User: The target is an ABM domain-containing protein from Rhodobacterales, possibly a single domain of it, and the binder is a nanobody.

Target: MDVLVVTGVIEVAPEDAETFRVAAARAAKATRSDDEGCLLYAFYEDVEKPGTFRVYEEWRDEEALAAHARAPHMDTFRNALSDVEILRREIGKHDGMNPRGLTD

Starting nanobody: QVQLVESGGGLVQPGGSLRLSCAASRSLSDDSFMGWYRQAPGKERESVASHSYSGIIYYADSVKGRFTISRDNAKNTVYLQMNSLKPEDTAVYYCTTFSVTDVKASWGQGTQVTVSS

Backbone model:
Amino acid sequence: MDVLVVTGVIEVAPEDAETFRVAAARAAKATRSDDEGCLLYAFYEDVEKPGTFRVYEEWRDEEALAAHARAPHMDTFRNALSDVEILRREIGKHDGMNPRGLTD
Amino acid sequence: QVQLVESGGGLVQPGGSLRLSCAASRSLSDDSFMGWYRQAPGKERESVASHSYSGIIYYADSVKGRFTISRDNAKNTVYLQMNSLKPEDTAVYYCTTFSVTDVKASWGQGTQVTVSS
């Protein structure tokens, strides 16, 4: 099954990292619970660079991703981050298809 | 840094119409949404309508059938046609843009819409 992958990096100012952690955890939980077509959604903090986060998401299709972008919990997420200083943001999307095991 | 400029607000009688416009200062990404939120005094800001670059449209239940959003990507502009206006539509209307990849939204300064006799 083909999926739409969204992934990338977000780096916040050190003093804002805890605010980001809390907001991101809430957004991820709400996304997995409420967003039709969400197949996988998680944030990860870089073990070598505290305050640098990655997101990895899988969506059934573009329409599911668009509905997610306008969901109330994503409004909440963006509002929670309004005073957070974003130092770097590099997020993109691509089609994922024909997954193979590591030993293939 | 994108700037958003709203226009078209004003005072109108119940049942009347207004058309809001919002122009972005530069081209927006092809995963962007442009849309409208509103805030009445003493109330939380609420979503009204949004329009993706590719044509995916959302309306709040309270405005479905009365409001029509449209978007001109070449002009970086979103429009909101508001028909059959009610006193409950009285609010400051804010233009916004965001994308699925943004962790923040951009906001305009707002334009006042007042529906009263």

Where is the site?

Reply: It spans a helical stretch from Leu65 to Leu81, the following loop, and a strand carrying Arg89 and Ile91. The nanobody, numbered sequentially, meets it mainly through CDR3. All structures and outcomes here come from computation, not experiment. Each trial swaps nanobody residues in the incumbent, the best design so far.

User: Does alanine in place of Phe33 improve recognition of the target?

Reply: No, predicted recognition worsens. This CDR1 ring rests on the target's Ala66 and Ala69. The variant has no reliable docking, perhaps because a methyl group cannot cover that patch.

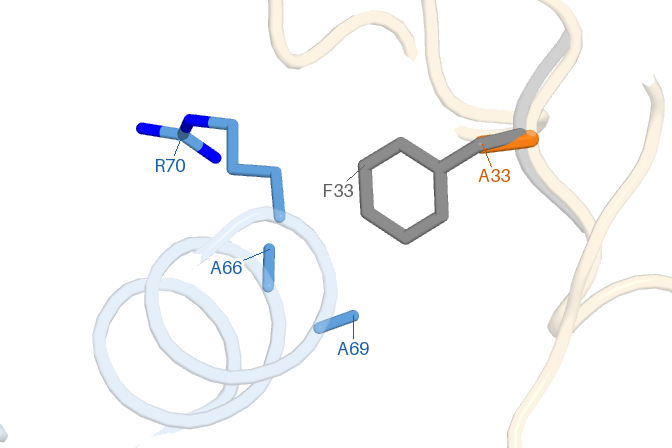
Alanine in place of Phe33, overlaid on the incumbent's pose near target Ala66, Ala69 and Arg70, with old side chains gray, new ones orange and target residues blue. Dashes in these pictures mark polar contacts in a single prediction; the text follows the consensus of the predictions, so the two can differ.

User: Is binding preserved with arginine in place of Ile56, valine in place of Tyr58 and alanine in place of Phe98?

Reply: No, predicted binding is reduced. In CDR2, Ile56 lies against target Ala66 and Tyr58 against Arg70, while CDR3's Phe98 covers Ala69 and Arg78. Losing two rings may strip useful packing, but the placement is uncertain and no swap is isolated.

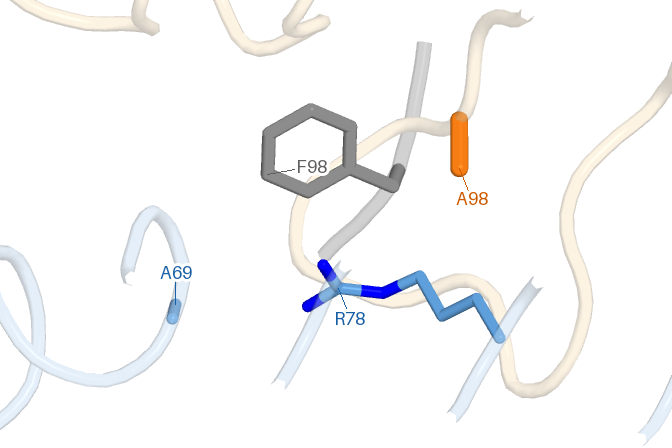
Alanine in place of Phe98, near target Ala69 and Arg78.

User: Are phenylalanine in place of both Ser50 and Val100, and glutamine in place of Thr101, tolerated without loss of affinity?

Reply: No, computed affinity falls. CDR2's Ser50 grazes target Arg70; in CDR3, Val100 sits on Leu65 and Ala69, and Thr101 hydrogen-bonds to Arg89. Larger side chains could crowd these spots, though no dependable pose shows it.

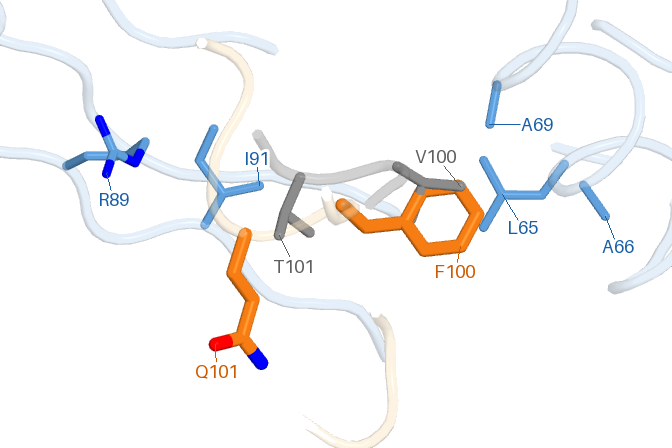
Phenylalanine at 100 and glutamine at 101, near target Leu65, Ala69 and Arg89.

User: Does glycine in place of Ser99 improve recognition?

Reply: Yes, predicted recognition improves, making this the incumbent. The CDR3 serine only brushes target Arg78, and glycine makes no lasting contact. Contacts don't explain the gain; added backbone freedom might.

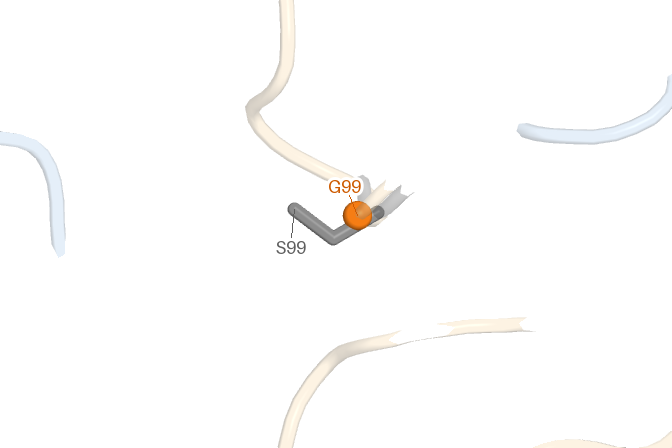
Glycine in place of Ser99, with no target residue close enough to draw.

User: Is binding preserved with proline in place of Lys104?

Reply: No, predicted binding drops sharply. This CDR3 lysine hydrogen-bonds to the backbone of target Ser82 and Val84. Proline cannot donate such bonds and stiffens the loop, which may explain why no clear pose emerges.

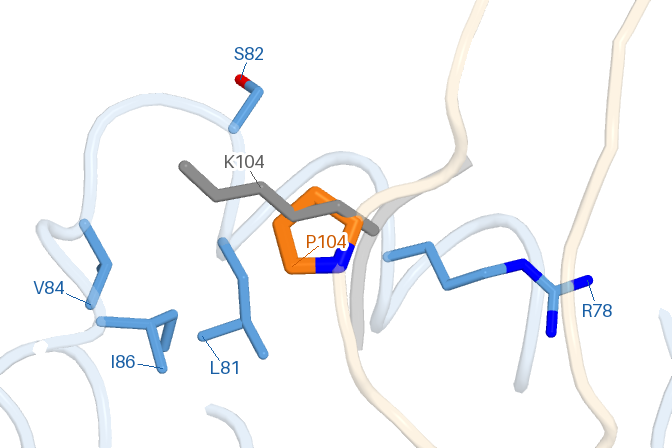
Proline in place of Lys104, near target Ser82 and Val84.

User: Are valine in place of Thr101 and phenylalanine in place of Lys104 tolerated?

Reply: Yes, and predicted affinity improves greatly, so this becomes the incumbent. Val101 gives up threonine's hydrogen bonds to target Arg89 and packs along Ile91, Gly92 and Lys93. Phe104 trades lysine's loop contacts for a largely hydrophobic pocket of Ile10, Phe20, Phe77, Leu81, Ile86, Arg89 and Ile91. Burying a ring there plausibly outweighs the lost bonds, though the swaps share the credit. The pose also shifts: the nanobody's Phe33 leaves Ala66 and Ala69, and its framework Arg45 gains a backbone hydrogen bond with target Asn79.

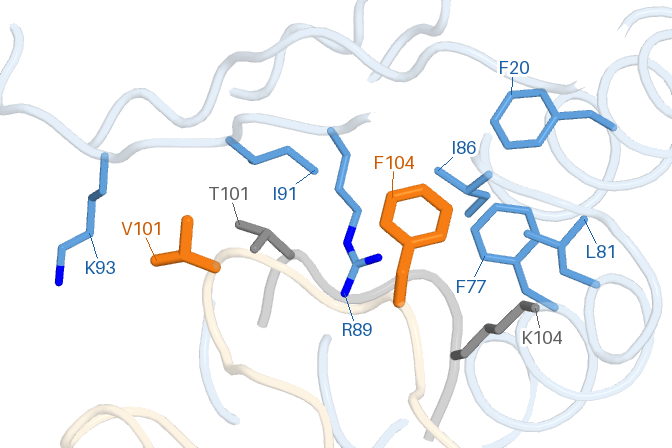
Phenylalanine at 104 and valine at 101, near target Phe20, Phe77, Ile86 and Ile91.

User: Do glycine in place of Ile57 and threonine in place of Val100 improve recognition?

Reply: No, modelled recognition worsens. Position 57, in CDR2, has no steady target contact either way. Thr100 keeps target Leu65 and Ala66 and adds Ala69, while nearby contacts reshuffle. A hydroxyl may suit this nonpolar patch poorly, but its effect isn't isolated.

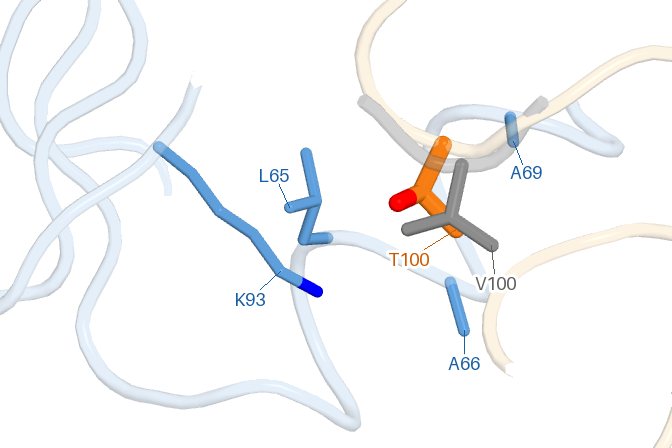
Threonine in place of Val100, near target Leu65, Ala66 and Ala69.

User: Is binding preserved with methionine in place of Phe33 and glycine in place of Val103?

Reply: No, predicted binding is much reduced, with no convincing pose. Phe33 now leans on target Arg70, while CDR3's Val103 packs against Ala69 and Met74 and makes a backbone hydrogen bond with Arg78. Losing the ring and the valine side chain probably leaves gaps.

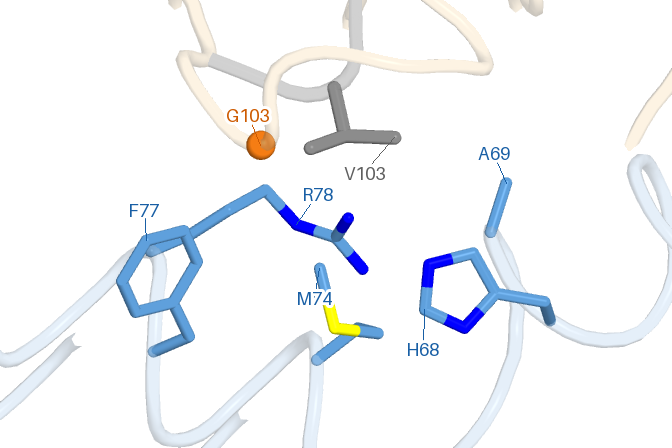
Glycine in place of Val103, near target Ala69, Met74 and Arg78.

User: Are aspartate in place of Phe33, tryptophan in place of Phe104 and glutamate in place of Ala105 tolerated?

Reply: No, computed affinity falls steeply. Phe33 and CDR3's Ala105 touch target Arg70 and Arg78 respectively, so acids look complementary, yet docking becomes unreliable. Tryptophan might overfill Phe104's pocket, or the acids might pack poorly.

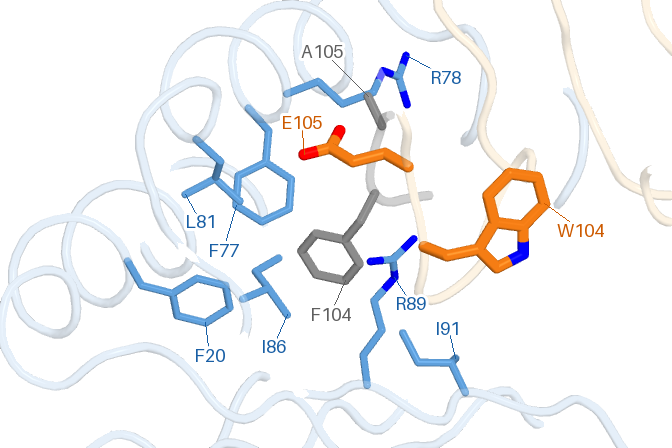
Tryptophan at 104 and glutamate at 105, overlaid on the incumbent's pose near target Phe77, Arg78 and Ile86.

User: Do isoleucine in place of Val100, asparagine in place of Val101 and aspartate in place of Ala105 improve recognition?

Reply: No, predicted recognition is far worse. The original residues pack on target Leu65, Ile91 and Arg78, respectively. Polar groups at 101 and 105 may be costly to bury, though the new arrangement is unresolved.

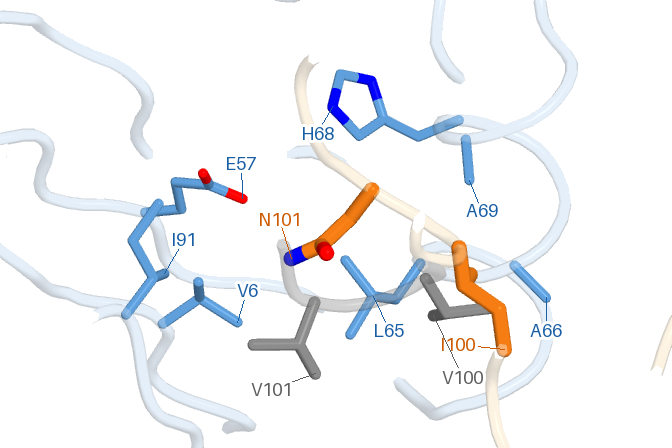
Asparagine at 101 and isoleucine at 100, overlaid on the incumbent's pose near target Leu65, Ala66 and Ile91.

User: Is binding preserved with glutamine in place of Phe33, lysine in place of Val100 and leucine in place of Val101?

Reply: No, modelled binding weakens greatly, without a trustworthy pose. The ring on target Arg70 goes, a charge replaces the valine on Leu65 and Ala66, and a longer side chain replaces the one on Ile91. Any could contribute.

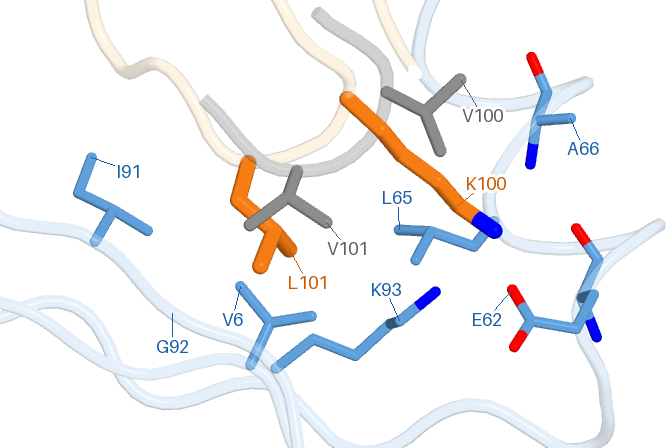
Leucine at 101 and lysine at 100, overlaid on the incumbent's pose near target Leu65, Ala66 and Ile91.

User: Are tyrosine in place of Phe33 and leucine in place of Phe98 tolerated?

Reply: No, much predicted affinity is lost, and the placement is doubtful. Tyrosine retains a ring that could meet target Arg70, but leucine lacks the flat face Phe98 presents to Arg78. Aromatic rings pack well against arginine, so leucine is the likelier cause.

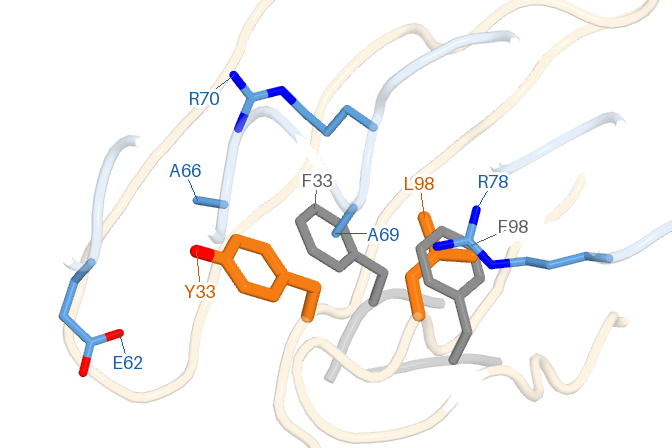
Leucine at 98 and tyrosine at 33, near target Ala69, Arg70 and Arg78.

User: Do threonine in place of both Val101 and Asp102, and glycine in place of Phe104, improve recognition?

Reply: No, computed recognition is far poorer, and no firm pose remains. The swaps remove the pocket-filling ring and the salt bridge from CDR3's Asp102 to target Arg89, and restore a hydroxyl beside Ile91. Together, these likely unseat the loop.

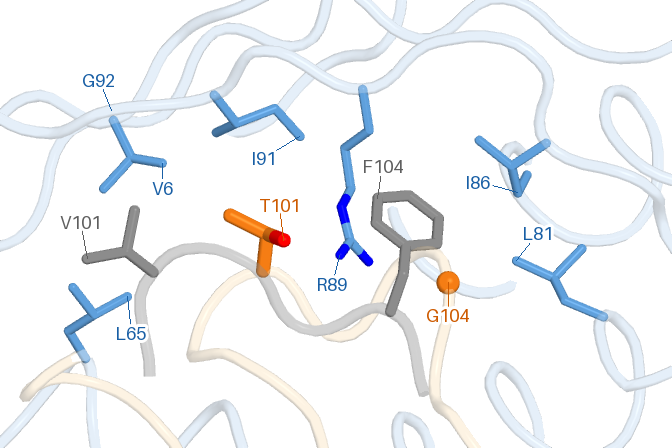
Glycine at 104 and threonine at 101, near target Ile86, Arg89 and Ile91.

User: Is binding preserved with glutamine in place of Phe33 and phenylalanine in place of Asp102?

Reply: No, it is predicted to fall heavily. Glutamine removes the ring on target Arg70, and phenylalanine cannot pair with Arg89's charge. With no credible docking, either loss could be responsible.

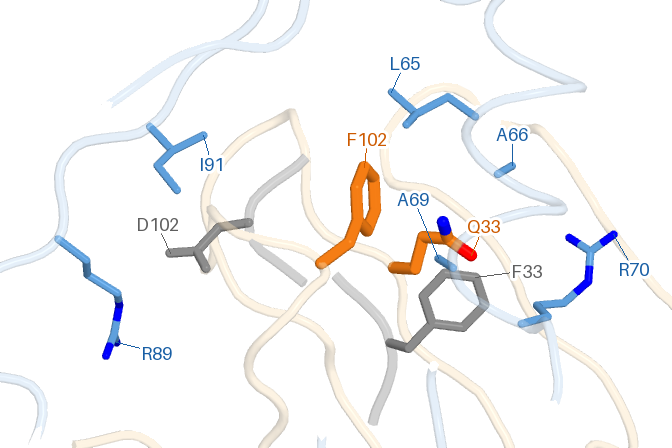
Phenylalanine at 102 and glutamine at 33, near target Arg70, Arg89 and Ile91.

User: Are glutamate in place of Phe33, tyrosine in place of Val100 and leucine in place of Phe104 tolerated?

Reply: No, predicted affinity declines. Glu33 gains a salt bridge with target Arg70, and Tyr100 adds Ala69 to valine's contacts. Leu104 keeps Ile10, Phe77 and Arg89 but loses Phe20, Leu81, Ile86 and Ile91. An underfilled pocket may outweigh the additions.

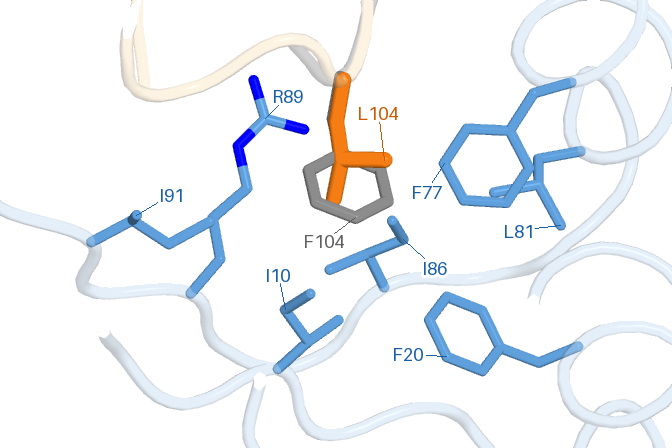
Leucine in place of Phe104, near target Ile10, Phe20, Phe77 and Ile86.

User: Do leucine in place of Val100, phenylalanine in place of Asp102 and methionine in place of Phe104 improve recognition?

Reply: No, modelled recognition worsens greatly, with docking uncertain. The swaps add bulk beside target Leu65, remove the salt bridge to Arg89 and replace the pocket's ring with a flexible chain. Hydrophobicity alone seems insufficient.

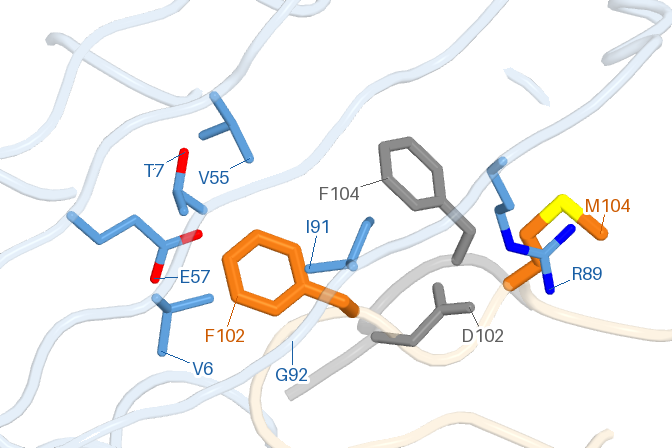
Methionine at 104 and phenylalanine at 102, overlaid on the incumbent's pose near target Val6, Arg89 and Ile91.

User: Is binding preserved with tyrosine in place of Phe33, aspartate in place of Ser54 and glycine in place of Ile57?

Reply: Preserved and improved, by prediction, so all three enter the incumbent. Tyr33 keeps the packing on target Arg70 and adds a hydrogen bond to it. CDR2 positions 54 and 57 have no steady target contact before or after. The new bond is a plausible cause, but isn't tested alone. Tyr33 and Gly57 each appear in an earlier losing variant, which points suspicion at their partners there, Leu98 and Thr100.

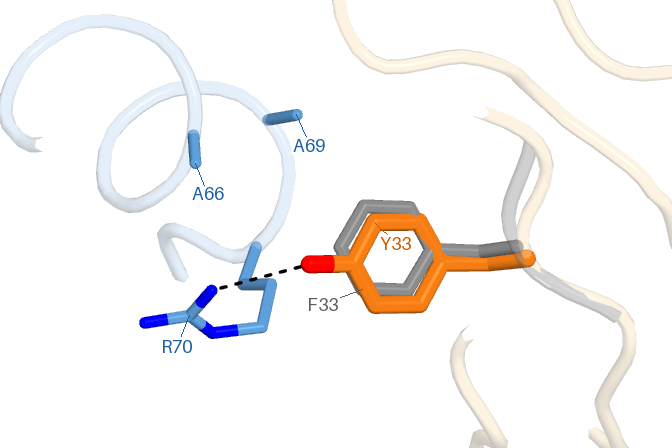
Tyrosine in place of Phe33, near target Ala66, Ala69 and Arg70.

User: Are histidine in place of Phe98, phenylalanine in place of Val100 and methionine in place of Phe104 tolerated?

Reply: No, expected affinity drops markedly, and the pose is unsettled. A smaller, polar ring replaces the one on target Ala69 and Arg78, a bulky one replaces the valine on Leu65, and the pocket loses its phenylalanine. Their effects can't be separated.

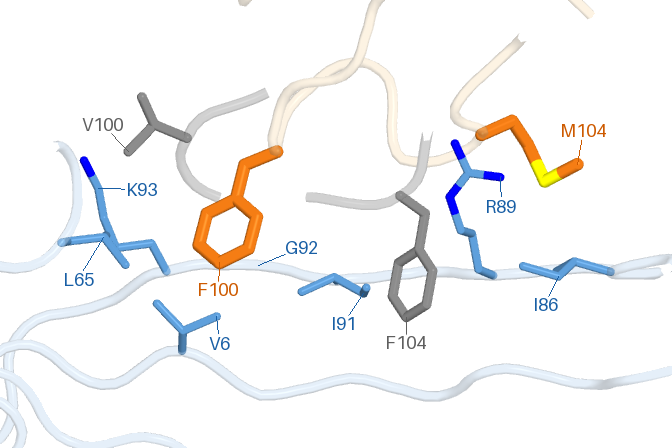
Methionine at 104 and phenylalanine at 100, overlaid on the incumbent's pose near target Leu65, Ile86 and Ile91.

User: Which design is best overall?

Reply: The one carrying Tyr33, Asp54, Gly57, Gly99, Val101 and Phe104. It is predicted to bind far better than the start, with a confidently modelled interface.

Final nanobody: QVQLVESGGGLVQPGGSLRLSCAASRSLSDDSYMGWYRQAPGKERESVASHSYDGIGYYADSVKGRFTISRDNAKNTVYLQMNSLKPEDTAVYYCTTFGVVDVFASWGQGTQVTVSS

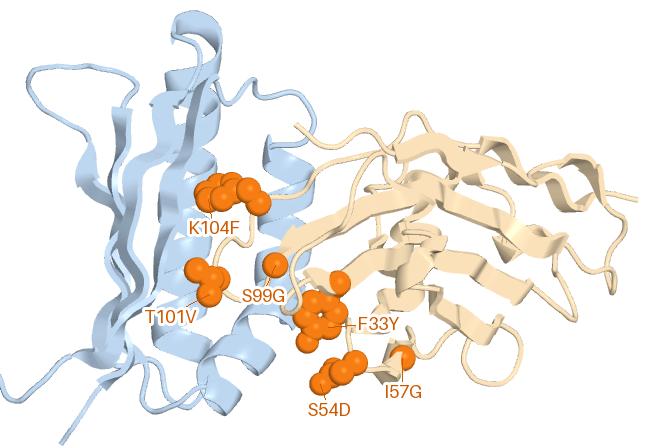
The final complex, target pale blue and nanobody pale orange, with side chains that differ from the start as orange spheres.

User: What does this target want from a binder?

Reply: The predictions favor a largely hydrophobic CDR3, with phenylalanine at 104 filling the pocket around target Phe20, Phe77 and Ile86. Compact valines at 100, 101 and 103 suit target Leu65, Ile91 and Met74, respectively, and glycine is favored at 99. The target's arginines each want a partner: aspartate at 102 for Arg89, phenylalanine at 98 for Arg78, and tyrosine at 33, alongside Tyr58, for Arg70. Framework Tyr37, Arg45 and Trp107 add support from target Asp75 to Ser82.

The predictions argue against losing the rings at 33 and 98, resizing the ring at 104, removing the charge at 102, adding bulk or polarity at 100 and 101, and placing acids at 105. Most of these swaps come in groups, so each individual warning is an inference.